The target was a response regulator from Mucilaginibacter, or possibly a single domain of it. Its binding site lay across helices and their adjoining loops, where a patch of hydrophobic side chains was bordered by polar and acidic ones.

Target sequence: MTKTMFKKILVVEDDRKTLSSLYTLLMQHGYEVQTLTEAEYIFQEVTAFNPHLILLGALSHGSNGAMICAALKSAPLTSKIPVISVLGSKQSLVKLYENADCSPDDFIMKPINAQVLLNKIEYRFIAN

Starting design, a minibinder of 63 residues: MEEEEREKEELKKLGVKEPGEDVLAYAAVFFFSYPPSEITEEVIEKFKERFREWLELLKEAQQ

Predicted complex (target, then binder):
């Protein structure tokens, strides 16, 4: 176990297989994890769980993930929480760059490489 | 945009006349999780209920 067991991660992802895999991976590496399948509950969960990092999935069924990220970065309650976007397509990546004022702190493309994800998360916790 | 005006109107009905940045972001995240065509009266009622619940959580978290 690393010295990451005091870190809390909120995972937002509507694909339940991806969500389950992320949950298992992060729990196995000592993180405390809460999950959401619907972005509308992010503020409830942030307030109740107080996460140190948010994994924001590609919500492909009509949600506006770029604007959700922008809102999180604009609010004092959430603006200091690192956001790593999990992207399912190059089109989602293009939309992210088109809105420079609301970029996430980092991103990762599906299919998710476990080691790459863990490294990006650890970097955010160490570099802080 | 019509969505931002709707957000402010629903907040007024809940007694929030001058919403701060956290409240505006809450509403933005809630409504941006839906396509505009799917924001029905049921979604608006859901927003009101969830918003009240969130305010209670905020009060507890600040104690």
């Amino acid at each position: 176990m690393t010295k990451t067991m005091f870190k809390k991660i909120l995972v937002v992802e509507d694909d339940r297989k991806t969500l389950s895999s992320l949950y298992t991976l992060l729990m196995q590496h000592g993180y405390e994890v809460q999950t959401l399948t619907e972005a509308e509950y992010i503020f409830q969960e942030v307030t109740a769980f107080n996460p140190h990092l948010i994994l924001l999935g590609a919500l492909s069924h009509g949600s506006n993930g770029a604007m959700i990220c922008a809102a999180l970065k604009s609010a004092p309650l959430t603006s200091k929480i690192p956001v790593i976007s999990v992207l399912g397509s190059k089109q989602s990546l293009v939309k992210l760059y088109e809105n420079a004022d609301c970029s996430p702190d980092d991103f990762i493309m599906k299919p998710i490489n476990a080691q790459v994800l863990l490294n990006k998360i650890e970097y955010r916790f160490i570099a802080n | 945009m019509e969505e931002e005006e709707r957000e402010k109107e629903e907040l007024k009905k809940l007694g929030v006349k001058e919403p701060g940045e956290d409240v505006l972001a809450y509403a933005a995240v809630f409504f941006f999780s839906y396509p505009p065509s799917e924001i029905t009266e049921e979604v608006i009622e859901k927003f009101k209920e969830r918003f009240r619940e969130w305010l209670e959580l905020l009060k507890e978290a600040q104690q």

All structures were predicted, and every outcome was computed from those models rather than measured.

At the start, the binder's second helix lay against target I42, F43, M67 and I68, reaching from target P76 and L77 at one end to S63 and N64 at the other. Its third helix ran beside target E40, Y41, Q44 and T47. Each step mutated the baseline, meaning the best design up to that point, and was compared with it. Mutations always refer to the binder.

Step 1, E21->P, made the modelled interaction stronger and became the baseline. Near the beginning of the second helix, the glutamate had only grazed target S74, A75 and P76, whereas proline rested against P76. Binder V29 also reached target L72, while binder D22 lost touch with P76. Proline suits the first turn of a helix, so it may have steadied this end while offering a nonpolar ring to the target loop.

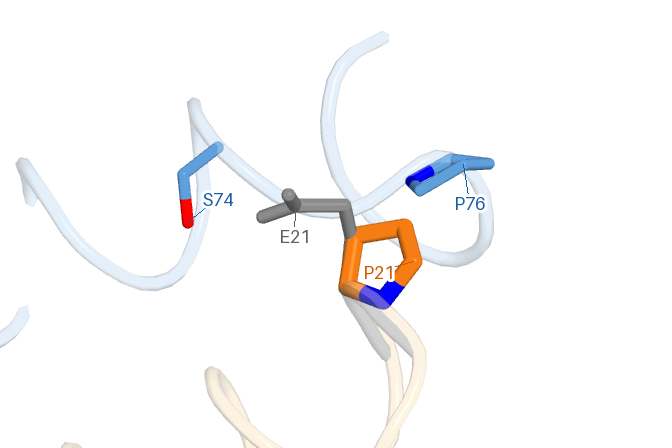
E21->P near target S74 and P76, with the old side chain in gray, the new one in orange and target residues in blue. The close-ups each come from a single predicted structure, whose polar contacts are dashed; the text goes by what most predictions agree on, which may be fewer bonds.

Step 2 combined A25->G, Y26->F and A61->K, which together were predicted to boost binding and were carried forward. Glycine largely gave up alanine's contact with target F43 and A71. Phenylalanine stayed on F43 but dropped tyrosine's packing and hydrogen bond with target Q44. In the third helix, lysine lay against target T47, which alanine had scarcely reached, and binder D22 regained target P76. No single mutation could be credited, although the tyrosine's hydrogen bond was evidently dispensable in this combination.

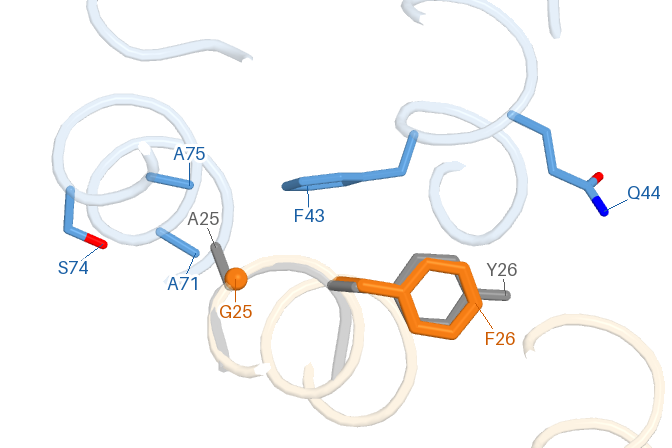
A25->G and Y26->F beside target F43, Q44, A71, S74 and A75.

In step 3, F26->W, E53->Q and L57->V left the modelled interaction much weaker, and none was kept. Tryptophan still met target F43, and valine retained target Q44 and A48 while adding T47. The visible loss was the hydrogen bond from binder E53 to Q44. That loss or the bulk of the indole could have contributed, but the contacts did not clearly account for so large a drop.

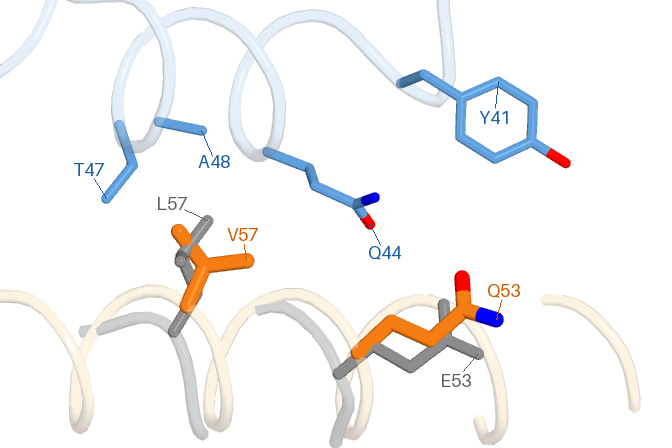
L57->V and E53->Q facing target Y41, Q44, T47 and A48.

Step 4, F32->S, was predicted to diminish binding, so the baseline stood. Late in the second helix, phenylalanine had covered target N64 and M67 and formed a backbone-to-backbone hydrogen bond with N64. Serine kept only the M67 contact, and neighboring binder S33 lost its hydrogen bonds to target E40 and S63. Since serine has the same backbone groups, the ring probably helped hold this stretch where those bonds could form.

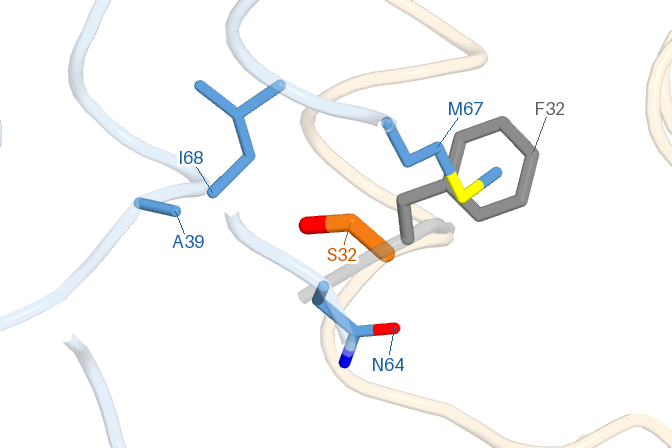
F32->S with target A39, N64, M67 and I68.

With V29->A, F32->L and K61->R in step 5, the modelled interaction became far weaker, and the set was discarded. From the middle of the second helix, valine had contacted target I42, F43, I68 and L72; alanine reached only F43. Leucine touched target M67 and I68 but lacked the backbone bond to N64. Arginine added hydrogen bonds to target N50 and the backbone of V46 and T47. These polar gains at the edge apparently could not offset the losses along the second helix.

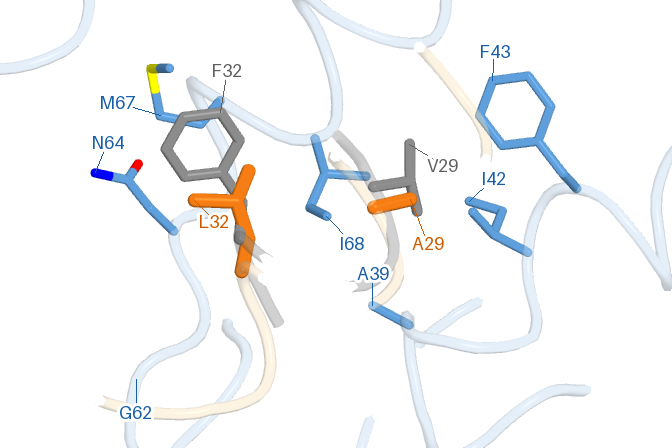
V29->A and F32->L among target I42, F43, N64, M67 and I68.

Step 6 introduced D22->L, which weakened predicted binding and was not retained. Aspartate had sat against target P76 and L77 and hydrogen-bonded to the L77 backbone. Leucine merely touched L77, and binder V29 lost target I68. A carboxylate can accept a hydrogen bond from a backbone amide and a hydrocarbon cannot, which likely explains why a more hydrophobic residue did not help.

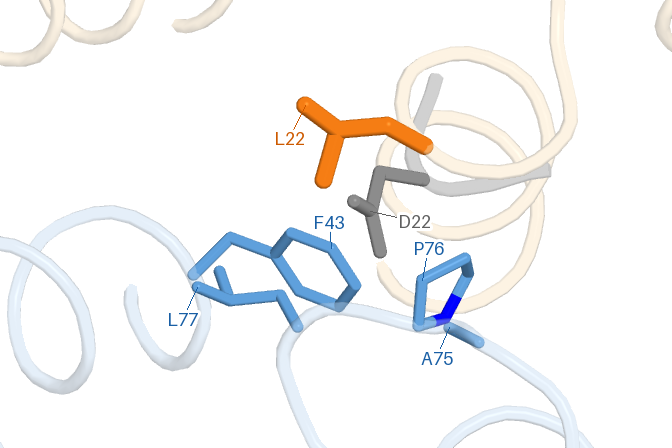
D22->L next to target F43, A75, P76 and L77.

Step 7, L57->I, left the modelled interaction essentially unchanged, and the baseline kept leucine. From the third helix, isoleucine preserved the contacts with target Q44 and A48 and added T47. Elsewhere, binder S33 lost its bond to the backbone of target E40, while binder V29 and R50 gained packing. This surface seemed to accept either branching pattern in an aliphatic residue of this size.

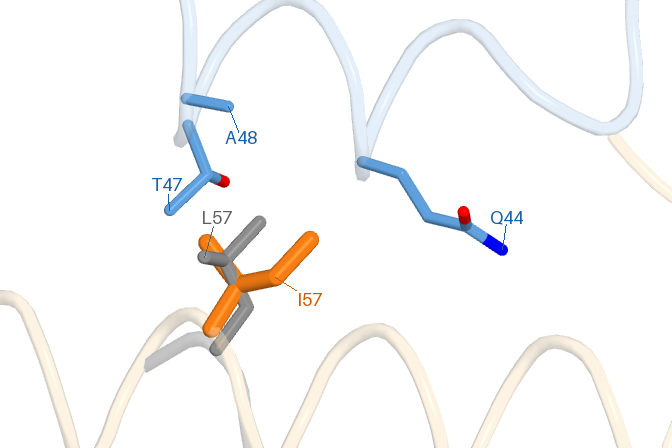
L57->I opposite target Q44, T47 and A48.

Step 8 brought together P21->E, K46->R and K61->A; the combination was predicted to diminish binding and was dropped. Glutamate still contacted target P76, but alanine fell almost out of reach of target T47. Arginine formed salt bridges with target E38 and E40, where lysine had only brushed E40. Undoing the earlier proline and lysine substitutions may have cost more than those bridges supplied, though the effects were not separated.

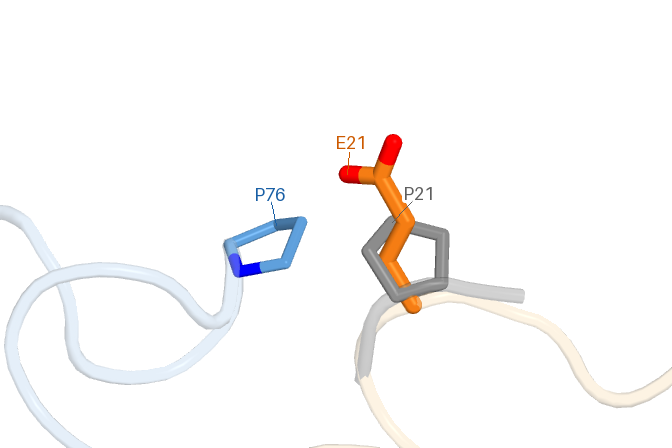
P21->E beside target P76.

In step 9, D22->Y, Y34->Q and E53->P sharply reduced predicted binding, leaving the baseline in place. The original residues had hydrogen-bonded to the target at the L77 backbone, E40 and Q44, respectively. The variant could not be placed reliably on the target, so its contacts were unknown. All those bonds were at risk, and a proline within the third helix may also have disturbed the fold.

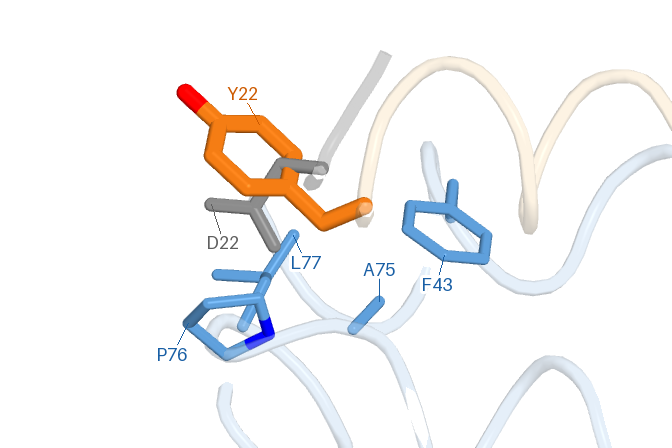
D22->Y, with the variant laid onto the baseline's pose, near target F43, A75, P76 and L77.

Step 10, R50->I, made little difference to the modelled interaction and was not adopted. Arginine in the third helix had leaned on target Y41, with a backbone hydrogen bond to target Q44. Isoleucine lacked that bond but lay against target E40 and Y41, while binder K46 gained a salt bridge to target E38 and further packing. The gains and the loss may have balanced.

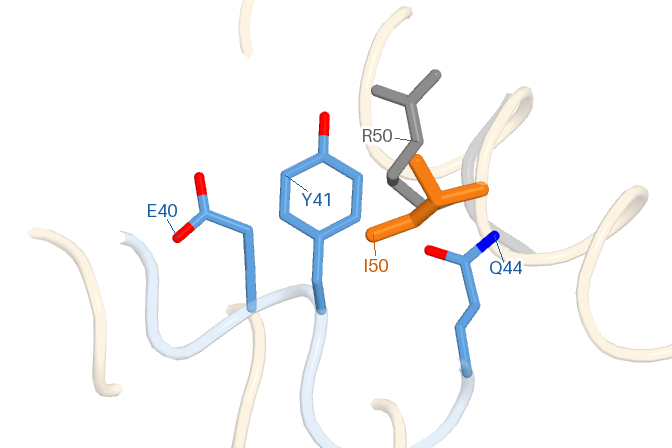
R50->I alongside target E40, Y41 and Q44.

After S33->V in step 11, the modelled interaction was much weaker, and serine stayed. At the end of the second helix, it had hydrogen-bonded to the backbone of target E40 and, through its own backbone, to target S63. Valine made neither bond and hardly met E40, and binder V29 came away from target I42, I68 and L72. The E40 bond had vanished in step 7 without net cost, so a likelier cause was that the branched side chain crowded a tight spot and unseated the helix.

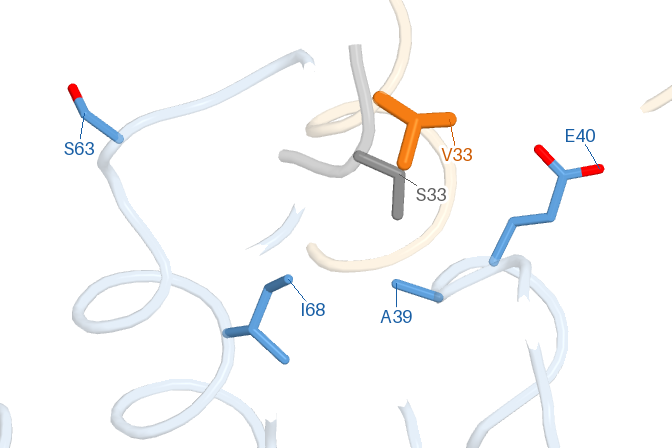
S33->V amid target A39, E40, S63 and I68.

Step 12 applied G20->S, K46->R and K48->R, which strengthened the modelled interaction and formed the new baseline. Binder positions 20, in a loop, and 48, in the third helix, had no consistent target contact before or after. Arginine at 46 again replaced a glancing contact with salt bridges to target E38 and E40. Its long reach and broad guanidinium group suit such an acidic patch, making it a plausible contributor, but indirect effects from the other mutations could not be excluded.

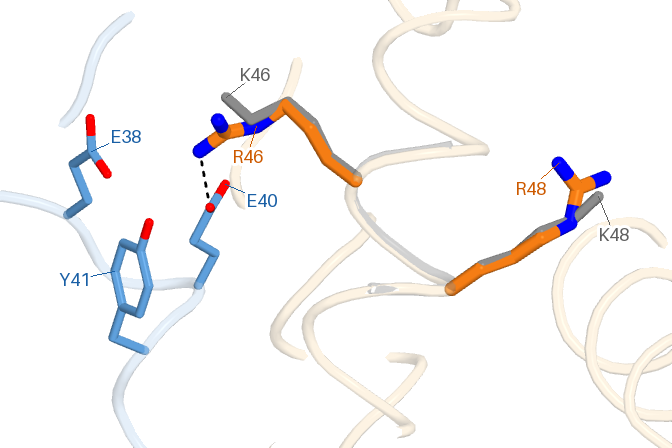
K46->R and K48->R with target E38, E40 and Y41.

Step 13, L57->F, was predicted to diminish binding and was set aside. In this baseline leucine spanned target Q44, T47 and A48, while phenylalanine missed Q44. Binder K61 traded its contact with target A48 for a hydrogen bond to the T47 backbone, and binder R46 lost its bridge to target E38. Unlike isoleucine, the larger ring may have shifted the third helix.

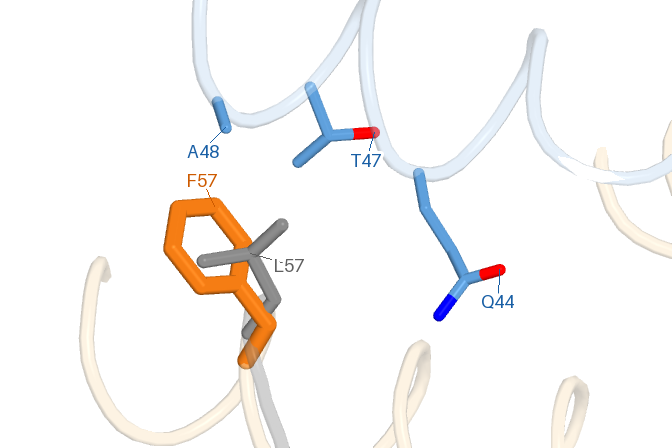
L57->F across from target Q44, T47 and A48.

W54->Y, in step 14, greatly weakened the modelled interaction and was rejected. Tryptophan had stretched from the third helix to target F43 and L77 while hydrogen-bonding to target T47. Tyrosine retained only F43, and binder V29 lost target I68 and L72. New hydrogen bonds from binder E53 and K61 did not make up the difference. The indole's broad surface and well-placed donor seemed to matter beyond simply being aromatic.

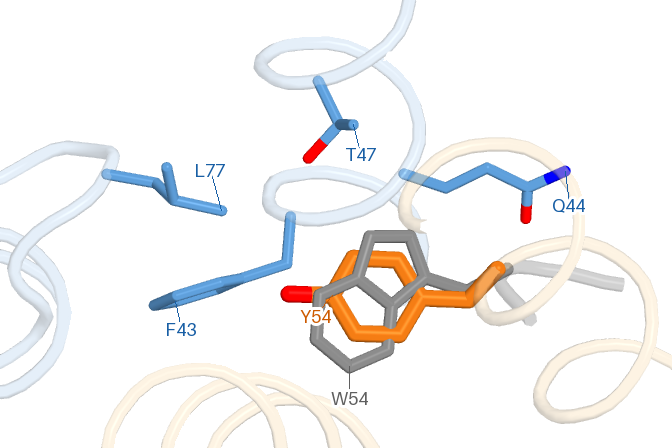
W54->Y with target F43, Q44, T47 and L77.

Step 15 tried F30->R, and predicted binding fell steeply, so phenylalanine remained. Its ring had rested against target E40 from the second helix, but the variant had no trustworthy bound arrangement to inspect. A positive charge near a glutamate might look attractive; perhaps the ring was needed to support the binder's own fold. The contacts alone did not explain the result.

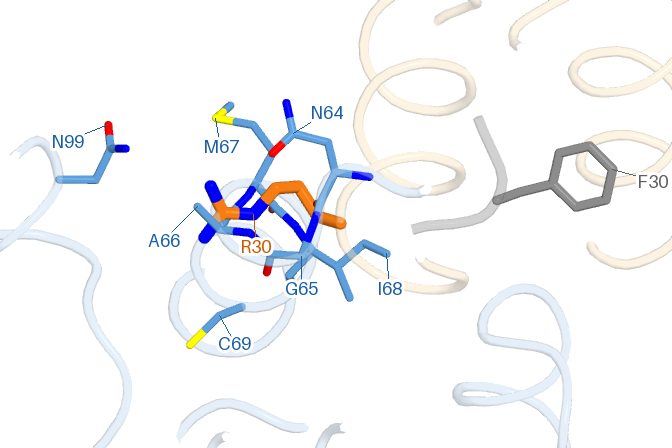
F30->R, with the variant laid onto the baseline's pose, shown with target N64, M67, I68 and N99.

In step 16, R46->E made the modelled interaction weaker, and arginine was kept. The salt bridges to target E38 and E40 disappeared, leaving glutamate in marginal contact with target Y41. Contacts also shifted along the second helix, where binder F32 lost its backbone bond to target N64. Repulsion between like charges was the natural inference, consistent with a preference for a basic residue here.

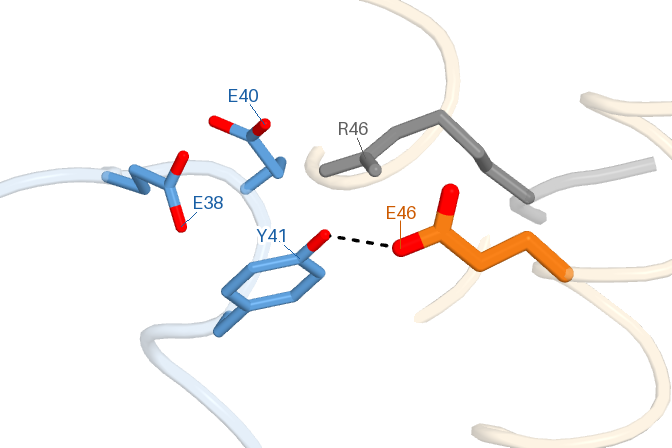
R46->E near target E38, E40 and Y41.

Step 17, F26->M, left predicted binding about level, and the baseline did not change. Methionine lay on target F43 as phenylalanine had, and binder E53 picked up a hydrogen bond to target Q44. A flexible nonpolar chain apparently served as well as a ring, suggesting that aromatic stacking was not required.

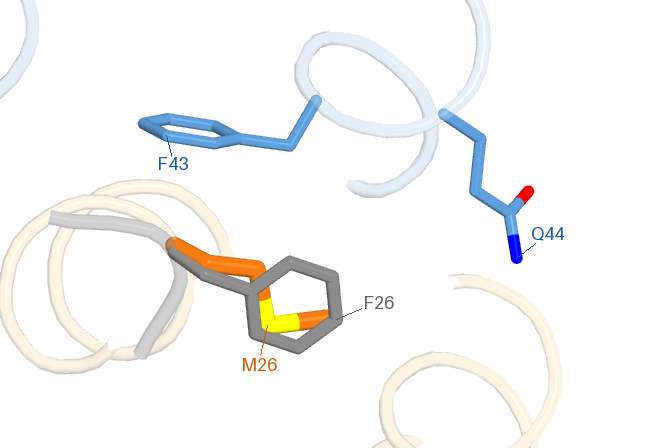
F26->M beside target F43 and Q44.

Step 18, E7->Q, was predicted to boost binding and was kept. Neither residue, in the first helix, made lasting contact with the target, so the contacts offered no explanation. Removing a negative charge from a glutamate-rich helix might have eased repulsion within the binder.

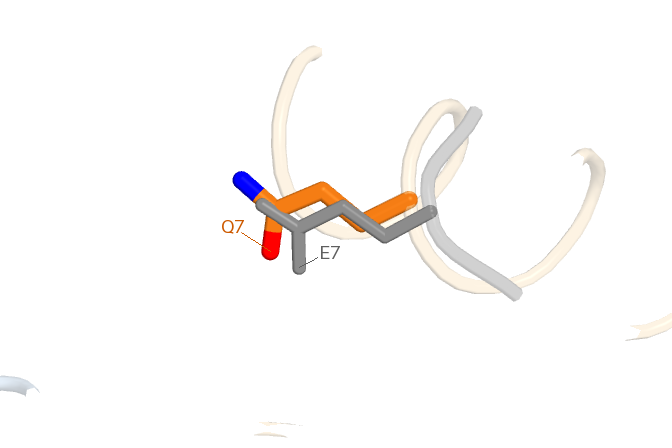
E7->Q, with no target residue close enough to be drawn.

The design from step 18 was the best overall, with a modelled interaction far stronger than at the start and a confidently predicted interface. It carried E7->Q, G20->S, E21->P, A25->G, Y26->F, K46->R, K48->R and A61->K.

Final sequence: MEEEERQKEELKKLGVKEPSPDVLGFAAVFFFSYPPSEITEEVIERFRERFREWLELLKEKQQ

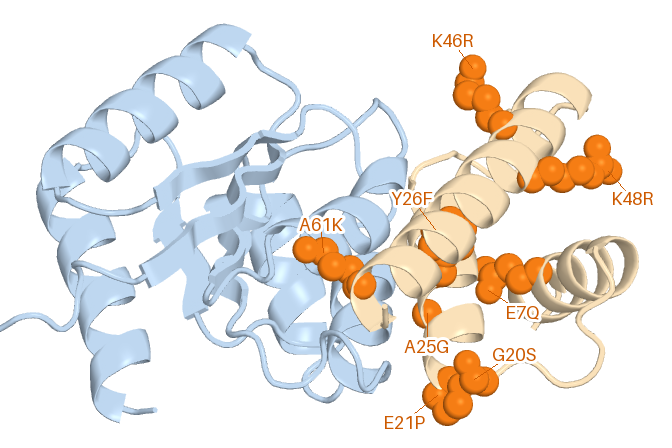
The whole final complex, with the target in pale blue, the binder in pale orange and side chains that differ from the start as orange spheres.

The predictions favored a hydrophobic center held between polar anchors. In the center, binder V29 covered target A39, I42, F43, I68 and L72, although it was never mutated alone, and binder W54 joined packing on F43 and L77 with a hydrogen bond to T47. Phenylalanine was favored at binder positions 30 and 32, against target E40 and M67 respectively. At one end of the second helix, the models preferred binder P21 and D22 against the target's P76 and L77 loop; at the other, they preferred a small serine at 33, with backbone bonds from this stretch to target S63 and N64. A basic residue at binder position 46 suited target E38 and E40.

The binder had some freedom at 26 (phenylalanine or methionine), 50 (arginine or isoleucine) and 57 (leucine or isoleucine). The predictions argued against leucine at 22, arginine at 30, a branched residue at 33, an acid at 46, a bulky ring at 57, and smaller side chains at 32 or 54. On evidence from combined mutations only, they also disfavored trimming V29 or placing proline inside the third helix.